# Shaping a minibinder for a DUF866 protein

A tyrosine stands out on one strand of the target, a DUF866 domain-containing protein from Baetidae. Valines, a methionine and prolines extend the nonpolar surface around its ring, and acidic side chains lie nearby.

Target sequence: MRLGLQISCELEQIDSLKPKSDGSFSWCLKVKCGSCGTEDETWHQISEMDSDHYSDVQGDVNFHMKCKFCKRPGYIDVVKGSYKEYTEEDSGKFKTVVSFTCKGIEPVQFSFEDGWDVKVLDSNTTFENINLSEDWVEYDPKSQMPVGISEMKFQFVREHEK

Starting minibinder, 75 residues: NELVEGFSPRMRRVYEEVKEDIREWMRERGVPEEEEEEFLELLPYMLEMFRGKREKIERQARKLFFKWRAYRRRR

In silico complex, binder last:
């Protein structure tokens, strides 16, 4: 199963917002078991760089667990090359910023957290590795204006696999 | 500020109330009147940014003040 993580936010004086693209971005997710529907209460950090082998999976996966209730295994992989920017024209609308391959478990919650890179509208100014766990406001000295990101929302959408 | 001229009556009330609160907060910290006036020029943009939500504006304006002042002191 392939899922897109879509985000929505209000951009003020921001040209683009993106997850750090070097593979180190940590996707903070809560998951549920696809078999019994039990939701895991733990926040899990899933990163493209964290890849490991498990005896029940062919190849390496970024995240693997067994359900606490039914004991069935599942995994989540970040789809390579699926990262996308959230731009000025996207402001206020949902847009897919990353995709996951999931089996046996399914993400149901997302927390924005650290690792976001920002480019200010009509300015050379950038802000790297910002935290979006709450509204973010900064001063751009070049444009002499405050810039900001607020009203963070997310959703998961099913995608067509190739 | 041109943004203030376009505020609704509700937004203008929030603006005046938040402005007074932030001005008082700055004066309690000994901020010179010149710096106070300069910083308050940013406040209308923050009202637009947060849709007039007073608590958010006050909290974020206090944080923004220190960031803005750091740049100002480099002049």
């Amino acid at each position: 199963m392939r899922l897109g993580l879509q985000i929505s936010c209000e951009l003020e004086q921001i040209d683009s917002l993106k997850p750090k693209s070097d593979g180190s971005f940590s996707w903070c997710l809560k998951v549920k078991c696809g078999s019994c529907g039990t939701e895991d209460e733990t926040w899990h950090q899933i990163s493209e760089m964290d890849s490991d082998h498990y005896s029940d999976v062919q190849g390496d996966v970024n995240f693997h667990m067994k359900c606490k209730f039914c004991k069935r295994p599942g995994y989540i992989d970040v789809v390579k090359g699926s990262y996308k920017e959230y731009t000025e024209e996207d402001s206020g609308k949902f847009k897919t910023v990353v995709s996951f391959t999931c089996k046996g478990i399914e993400p149901v919650q997302f927390s924005f957290e650290d690792g976001w890179d920002v480019k200010v509208l009509d300015s050379n100014t950038t802000f790297e590795n910002i935290n979006l766990s709450e509204d973010w406001v900064e001063y751009d000295p070049k444009s002499q204006m405050p810039v900001g990101i607020s009203e963070m929302k997310f959703q998961f959408v099913r995608e067509h696999e190739k | 500020n041109e943004l203030v001229e376009g505020f609704s009556p509700r937004m203008r009330r929030v603006y005046e109330e938040v402005k007074e609160d932030i001005r008082e907060w700055m004066r309690e910290r000994g901020v010179p009147e010149e710096e106070e006036e300069e910083f308050l020029e940013l406040l209308p943009y923050m009202l637009e940014m947060f849709r007039g939500k007073r608590e958010k504006i006050e909290r974020q304006a206090r944080k923004l003040f220190f960031k803005w002042r750091a740049y100002r002191r480099r002049r």

All structures here are modelled, and every effect on binding is a prediction drawn from scoring those models, not a measurement.

The tyrosine is the target's Tyr139, and the binder meets the site with helices 3 and 4 and the loop between them. Every change is to the binder. Glu10, Glu12 and all residues numbered above 100 belong to the target. Each design is compared with its parent, the best design so far.

## The surface around Tyr139 and Val137

What does Leu42Ile/Gln60Val do to the starting design? It scores far below the parent. Ile42 on helix 3 still touches the target's Tyr139, and Val60 on helix 4 still meets Val137, but the binder's Met49 loses Val137 and Gly148, and its Phe50 loses Asp135. Both new side chains branch at the beta carbon, which suits helices poorly and may disturb nearby packing.

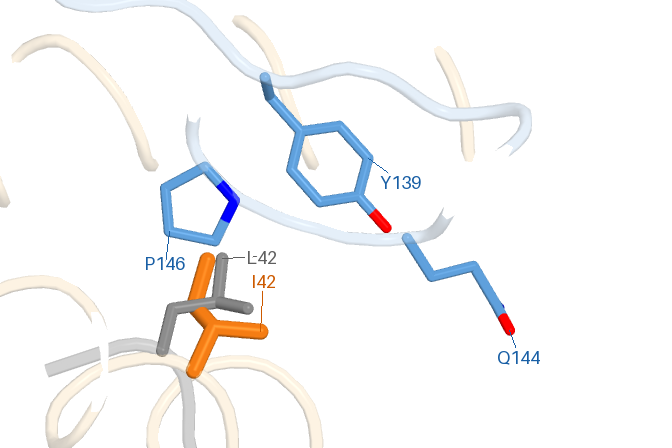
Leu42Ile beside Tyr139, Gln144 and Pro146, with the old side chain gray, the new one orange and target residues blue. Here and below, any dashes link polar atoms that lie close in one sampled model; the discussion ignores those that don't recur across predictions.

How does Phe50Leu/Tyr71Ile compare? This design ranks worse. Leu50 on helix 3 keeps the target's Asp135 and Val137, and Ile71 on helix 4 keeps Tyr139 and Pro141. Elsewhere the binder's Lys56 settles against Asp135, but Met49 leaves Val137 and Gly148, and Arg51 loses its salt bridge to Glu10. Smaller aliphatic groups may fill these places less well than aromatic rings.

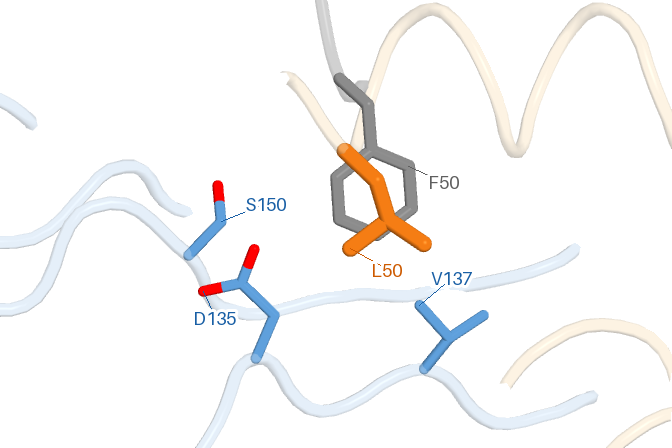
Phe50Leu with the target's Asp135, Val137 and Ser150.

Where does Leu42Met/Gln60Arg land? It scores far below the parent. Leu42 and Gln60 rest on the target's Tyr139 and Val137 respectively, but the new design cannot be placed reliably, so its contacts are unknown. A long, charged arginine may fit badly against valine, though the flexible methionine could also be responsible.

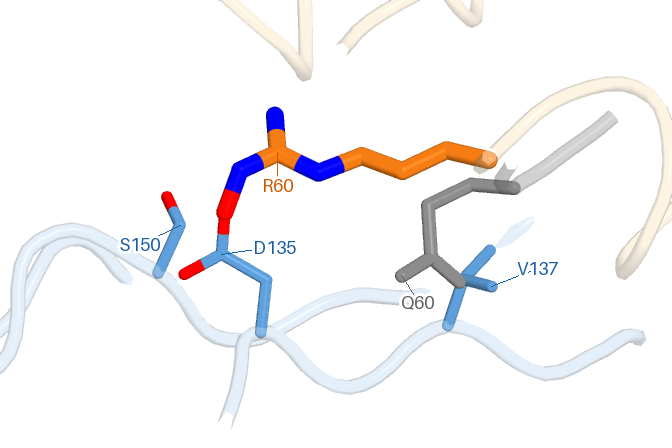
Gln60Arg with the target's Asp135, Val137 and Ser150.

## Along the acidic edge

What follows from Met46Arg/Lys53Pro? The design ranks far worse. In the parent, Met46 on helix 3 grazes the target's Val137 and Pro146, while Lys53 in the loop pairs with Glu151. No dependable arrangement emerges after the changes. Plausibly, arginine brings charge to a nonpolar spot, while proline removes a salt bridge and constrains the loop.

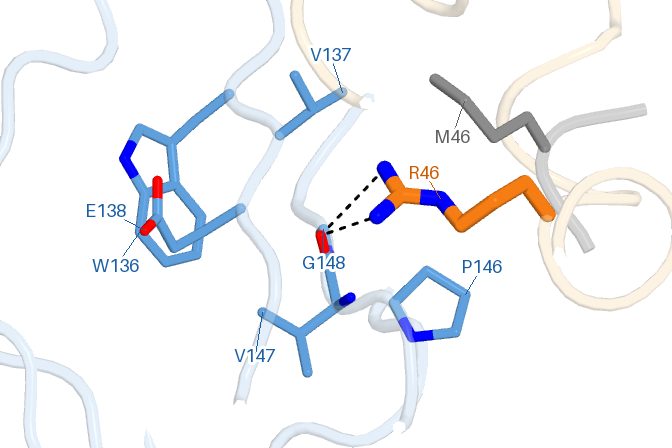
Met46Arg with target residues including Val137, Glu138, Pro146 and Val147.

How does Phe50Leu/Arg59Lys fare? It scores below the parent. On helix 4, Lys59 forms a salt bridge to the target's Glu134, where arginine has no lasting partner, and Lys56 gains packing against Asp135. However, Leu50 keeps Val137 without Asp135, and the contacts from Met49 to Gly148 and Arg51 to Glu10 disappear again. Those repeated losses suggest that Phe50Leu is the cost.

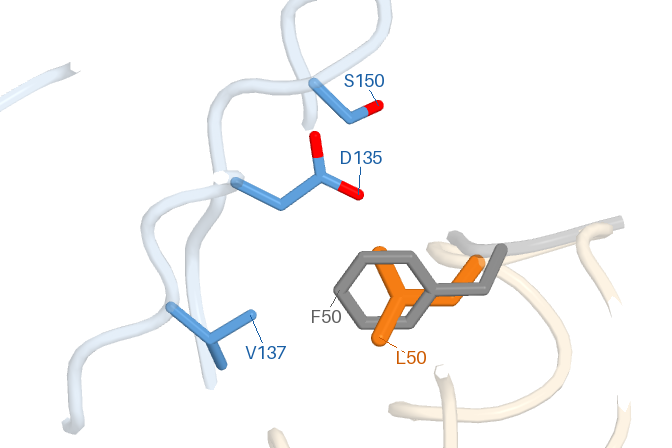
Phe50Leu beside Asp135, Val137 and Ser150 of the target.

What is the effect of Lys56Ala/Arg59Met? The pair ranks worse. Lys56 on helix 4 forms salt bridges with the target's Asp135 and Glu151, whereas short, neutral alanine holds neither. Position 59 has no stable contact as either arginine or methionine, so the missing lysine is the likelier cause.

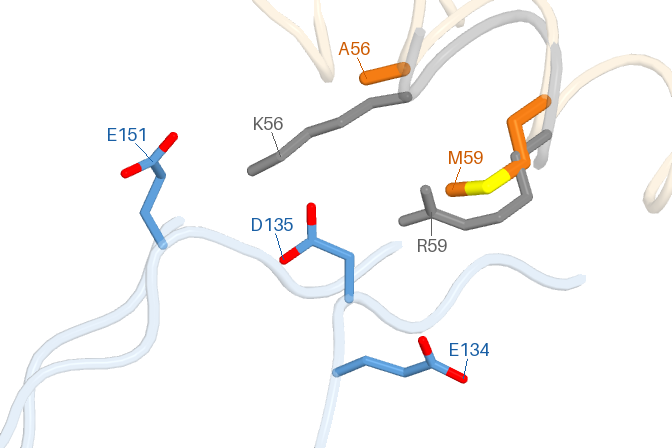
Lys56Ala/Arg59Met with the target's Glu134, Asp135 and Glu151.

## Helix 4 over Val137 and Glu138

Where does Arg29Leu/Gln60Met stand? It scores above the parent, and both changes carry forward. Met60 lies against the target's Val137 as glutamine does, while position 29 on helix 2 has no regular contact before or after. Methionine is a reasonable partner for valine, yet Met49 loses Val137 and Gly148, and Phe50 loses Asp135. The contacts do not explain the gain.

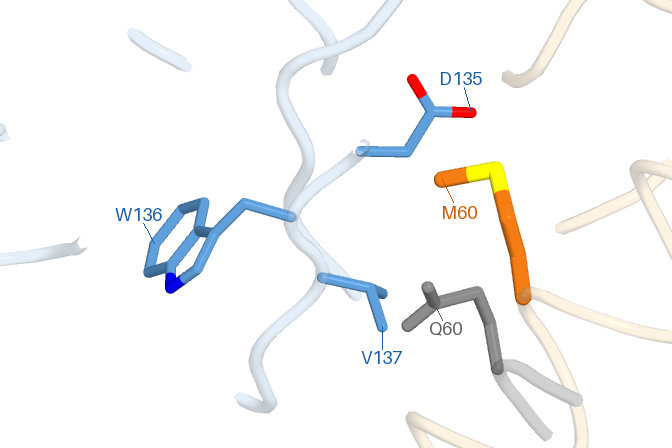
Gln60Met with the target's Asp135, Trp136 and Val137.

What happens with Glu36Gln/Met60Asn? This design ranks better and becomes the parent. Asn60 stays on the target's Val137, Met49 recovers Gly148, and Phe50 gains packing on Val137. A shorter residue at 60 may let its neighbours settle. Position 36 on helix 3 stays off the interface, but shedding a negative charge could suit this acidic site, so neither change can take sole credit.

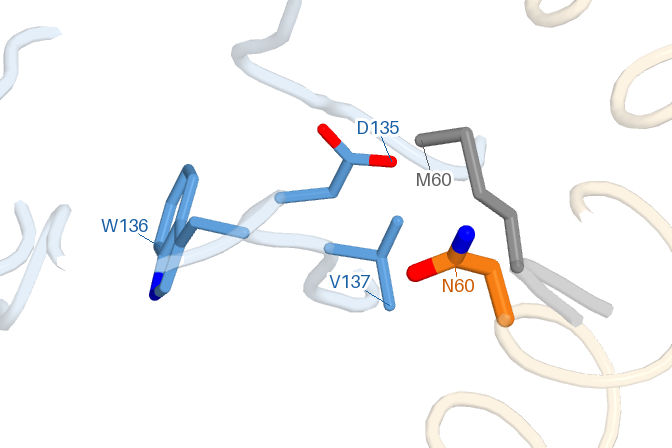
Met60Asn with the target's Asp135, Trp136 and Val137.

How does Leu42Val/Lys67Tyr compare? It scores below the parent. Position 42 trades contact with the target's Tyr139 for Pro146. On helix 4, Tyr67 still leans on Glu138 but lacks lysine's salt bridge to it. Either the shorter reach at 42 or the lost charge at 67 could account for the drop.

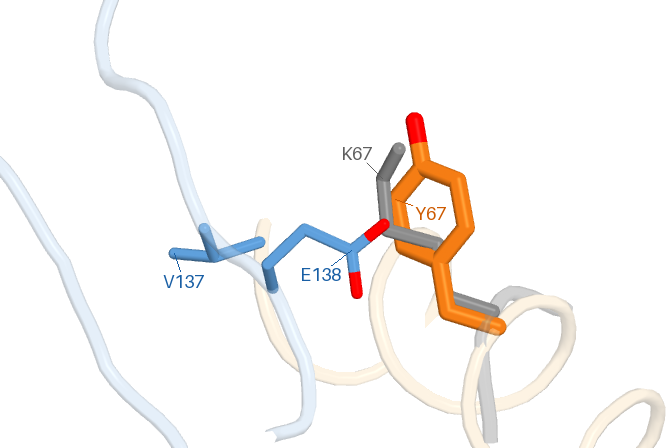
Lys67Tyr with the target's Val137 and Glu138.

## Where charge meets nonpolar surface

What comes of Leu42Glu/Lys53Leu? The result ranks far worse. The parent's Leu42 sits against the target's Tyr139, while its Lys53 only brushes Glu151. The new complex is too uncertain to read contacts from. A carboxylate is costly to shield from water beside an aromatic ring, which makes Glu42 a reasonable suspect, although the loop also loses a positive charge.

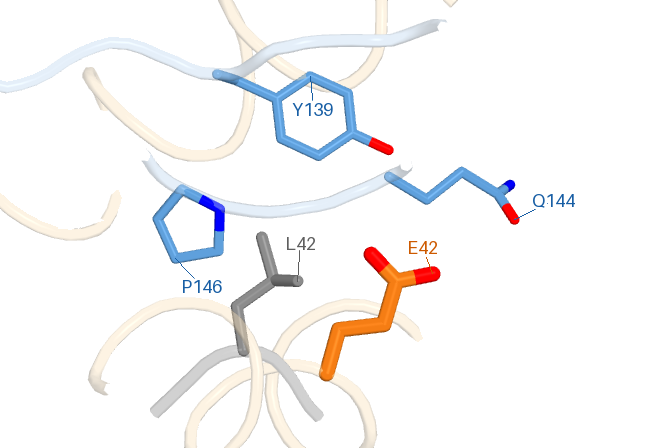
Leu42Glu, laid onto the earlier design's pose, with the target's Tyr139, Gln144 and Pro146.

And Lys56Glu/Lys67Arg? This design scores below the parent. Arg67 preserves both the packing and the salt bridge with the target's Glu138, and the binder's Met46 and Leu64 gain contact with Val137. Glu56, however, puts a negative charge beside Asp135 and Glu151, which lysine bridges. Repulsion probably outweighs the added packing, in keeping with the earlier alanine at 56.

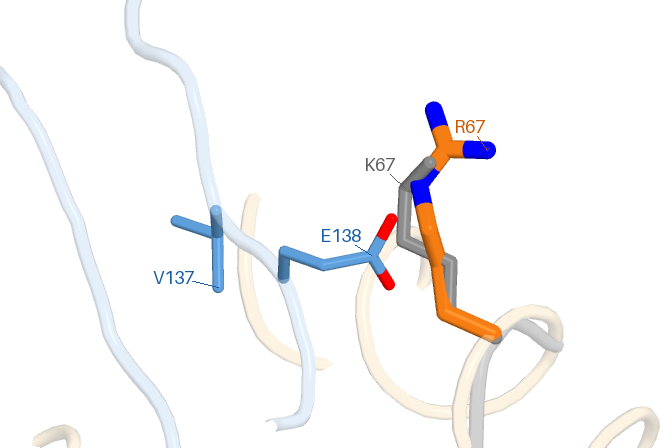
Lys67Arg with the target's Val137 and Glu138.

What does Phe50Leu/Asn60Thr produce? It ranks far worse than the parent. Thr60 retains the target's Val137, but Leu50 only skims Asp135 and Val137, where phenylalanine rests firmly. Met49 loses Gly148, and the salt bridges from Arg51 to Glu10 and Lys63 to Glu134 break. Every design with Leu50 loses the Gly148 and Glu10 contacts, suggesting that the ring helps position its neighbours. Beta-branched threonine may add to the cost, as valine may at the same position.

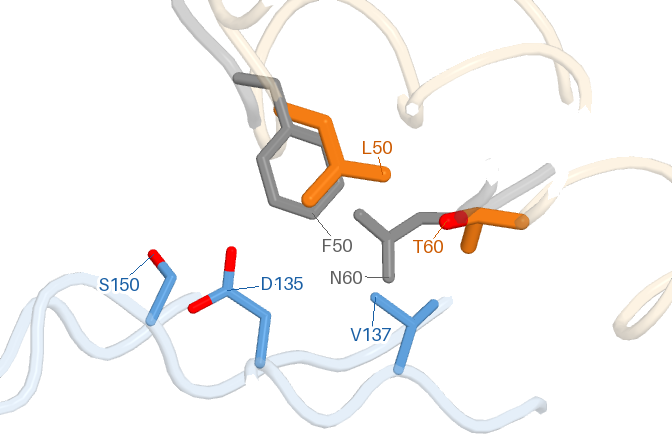
Phe50Leu/Asn60Thr with the target's Asp135, Val137 and Ser150.

## From Met145 across to Glu134

Where does Tyr45His/Asn60Gln place? It scores below the parent. His45 on helix 3 keeps tyrosine's partners, the target's Met145 and Pro146, and Gln60 keeps Val137. The binder's Leu64 gains Val137 and loses Pro146. These similar contacts explain little, though a smaller, more polar ring may cover methionine and proline less well, and glutamine's extra length may also matter.

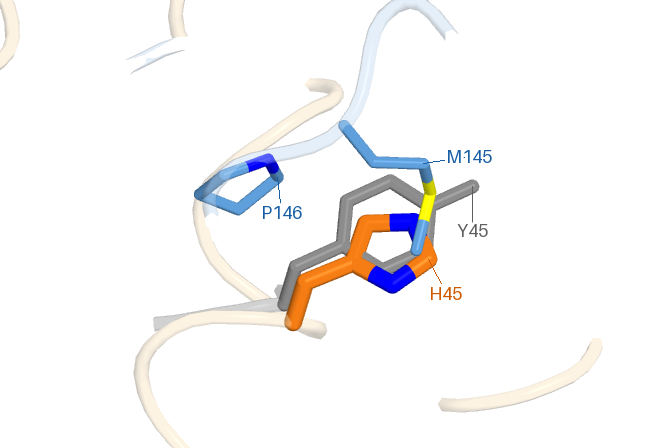
Tyr45His with the target's Met145 and Pro146.

How does Leu47Val/Arg59Lys fare? It ranks better, and this design is now the parent. Position 47 on helix 3 has no persistent target contact in either form, while Lys59 again makes the salt bridge to Glu134 that arginine lacks. That bridge is a plausible source of the gain, perhaps masked earlier by Phe50Leu, but an indirect contribution from Val47 remains possible.

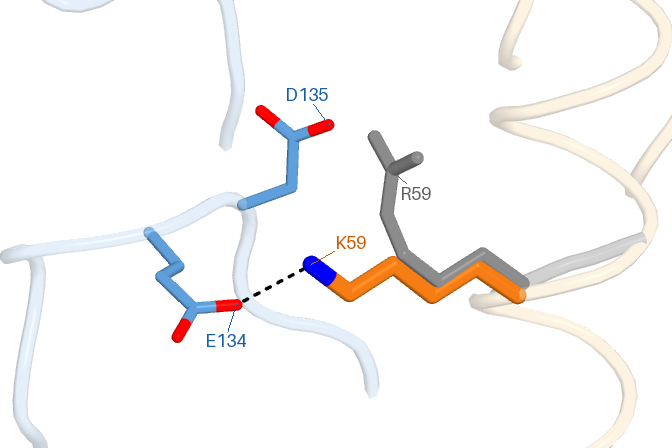
Arg59Lys with the target's Glu134 and Asp135.

What about Tyr45Glu/Lys63Glu? Together they score below the parent. Glu45 holds the target's Pro146 but lets go of Met145. On helix 4, Lys63 pairs with Glu134 and touches Val137, whereas Glu63 sets like charges side by side. Lys67 gains a hydrogen bond to the backbone of Val137, apparently too little to offset the repulsion and lost packing.

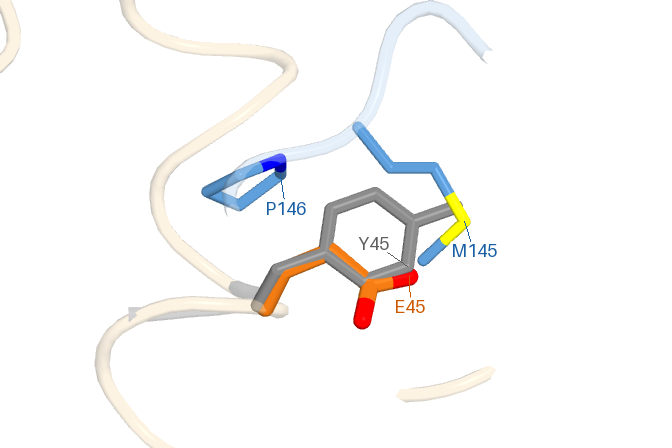
Tyr45Glu with the target's Met145 and Pro146.

## The surrounding binder surface

What does Glu20Arg/Arg54Leu do? It ranks about level with the parent, which stays in place. Neither position 20 on helix 2 nor position 54 on helix 4 engages the target consistently, before or after. That may be why such different side chains make little difference as a pair.

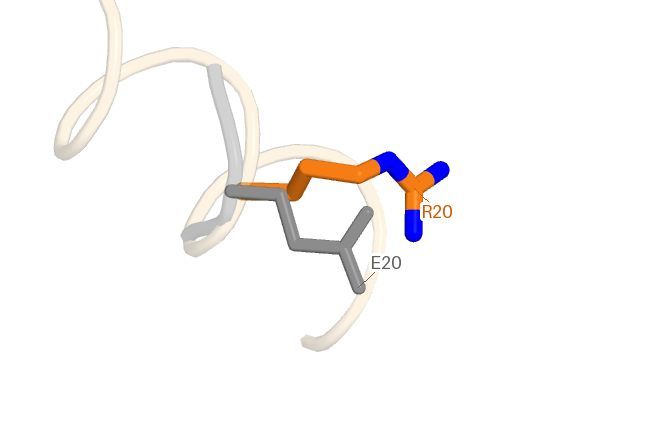
Glu20Arg, with no target residue near enough to be drawn.

## The interface as a whole

The best design is the one made by Leu47Val/Arg59Lys. It carries Arg29Leu/Glu36Gln/Leu47Val/Arg59Lys/Gln60Asn relative to the start, ranks far better than the start, and has a confidently predicted interface.

Final sequence: NELVEGFSPRMRRVYEEVKEDIREWMRELGVPEEEQEEFLELLPYMVEMFRGKREKIEKNARKLFFKWRAYRRRR

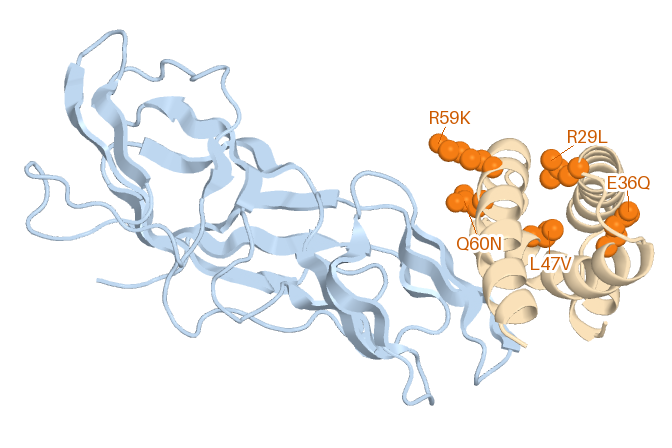
The whole final complex, with the target pale blue, the binder pale orange and side chains that differ from the start as orange spheres.

The predictions favor a nonpolar centre with a positively charged border. At the centre, the binder's Leu42, Leu64, Trp68 and Tyr71 gather around the target's Tyr139. Tyr45 covers Met145 and Pro146, Met46 and Met49 also meet Pro146, and Phe50 lies over Asp135 and Val137. The comparisons favor leucine at 42, large aromatic rings at 45, 50 and perhaps 71, and compact asparagine at 60. Positions 49, 64 and 68 are never varied, so their roles rest on modelled contacts alone.

At the border, the favored arrangement pairs the binder's Lys56 with Asp135 and Glu151, Lys59 and Lys63 with Glu134, Lys67 with Glu138, Lys53 with Glu151, and Arg51 with Glu10.

The predictions disfavor acidic residues at 42, 45, 56 and 63, leucine at 50, beta-branched residues at 42 and 60, arginine at 46 and 60, and replacing the lysine at 53, 56 or 67 with a neutral side chain. Because all changes come in pairs, each preference is an inference, best supported where a pattern recurs, as it does for Leu42, Phe50 and Lys56.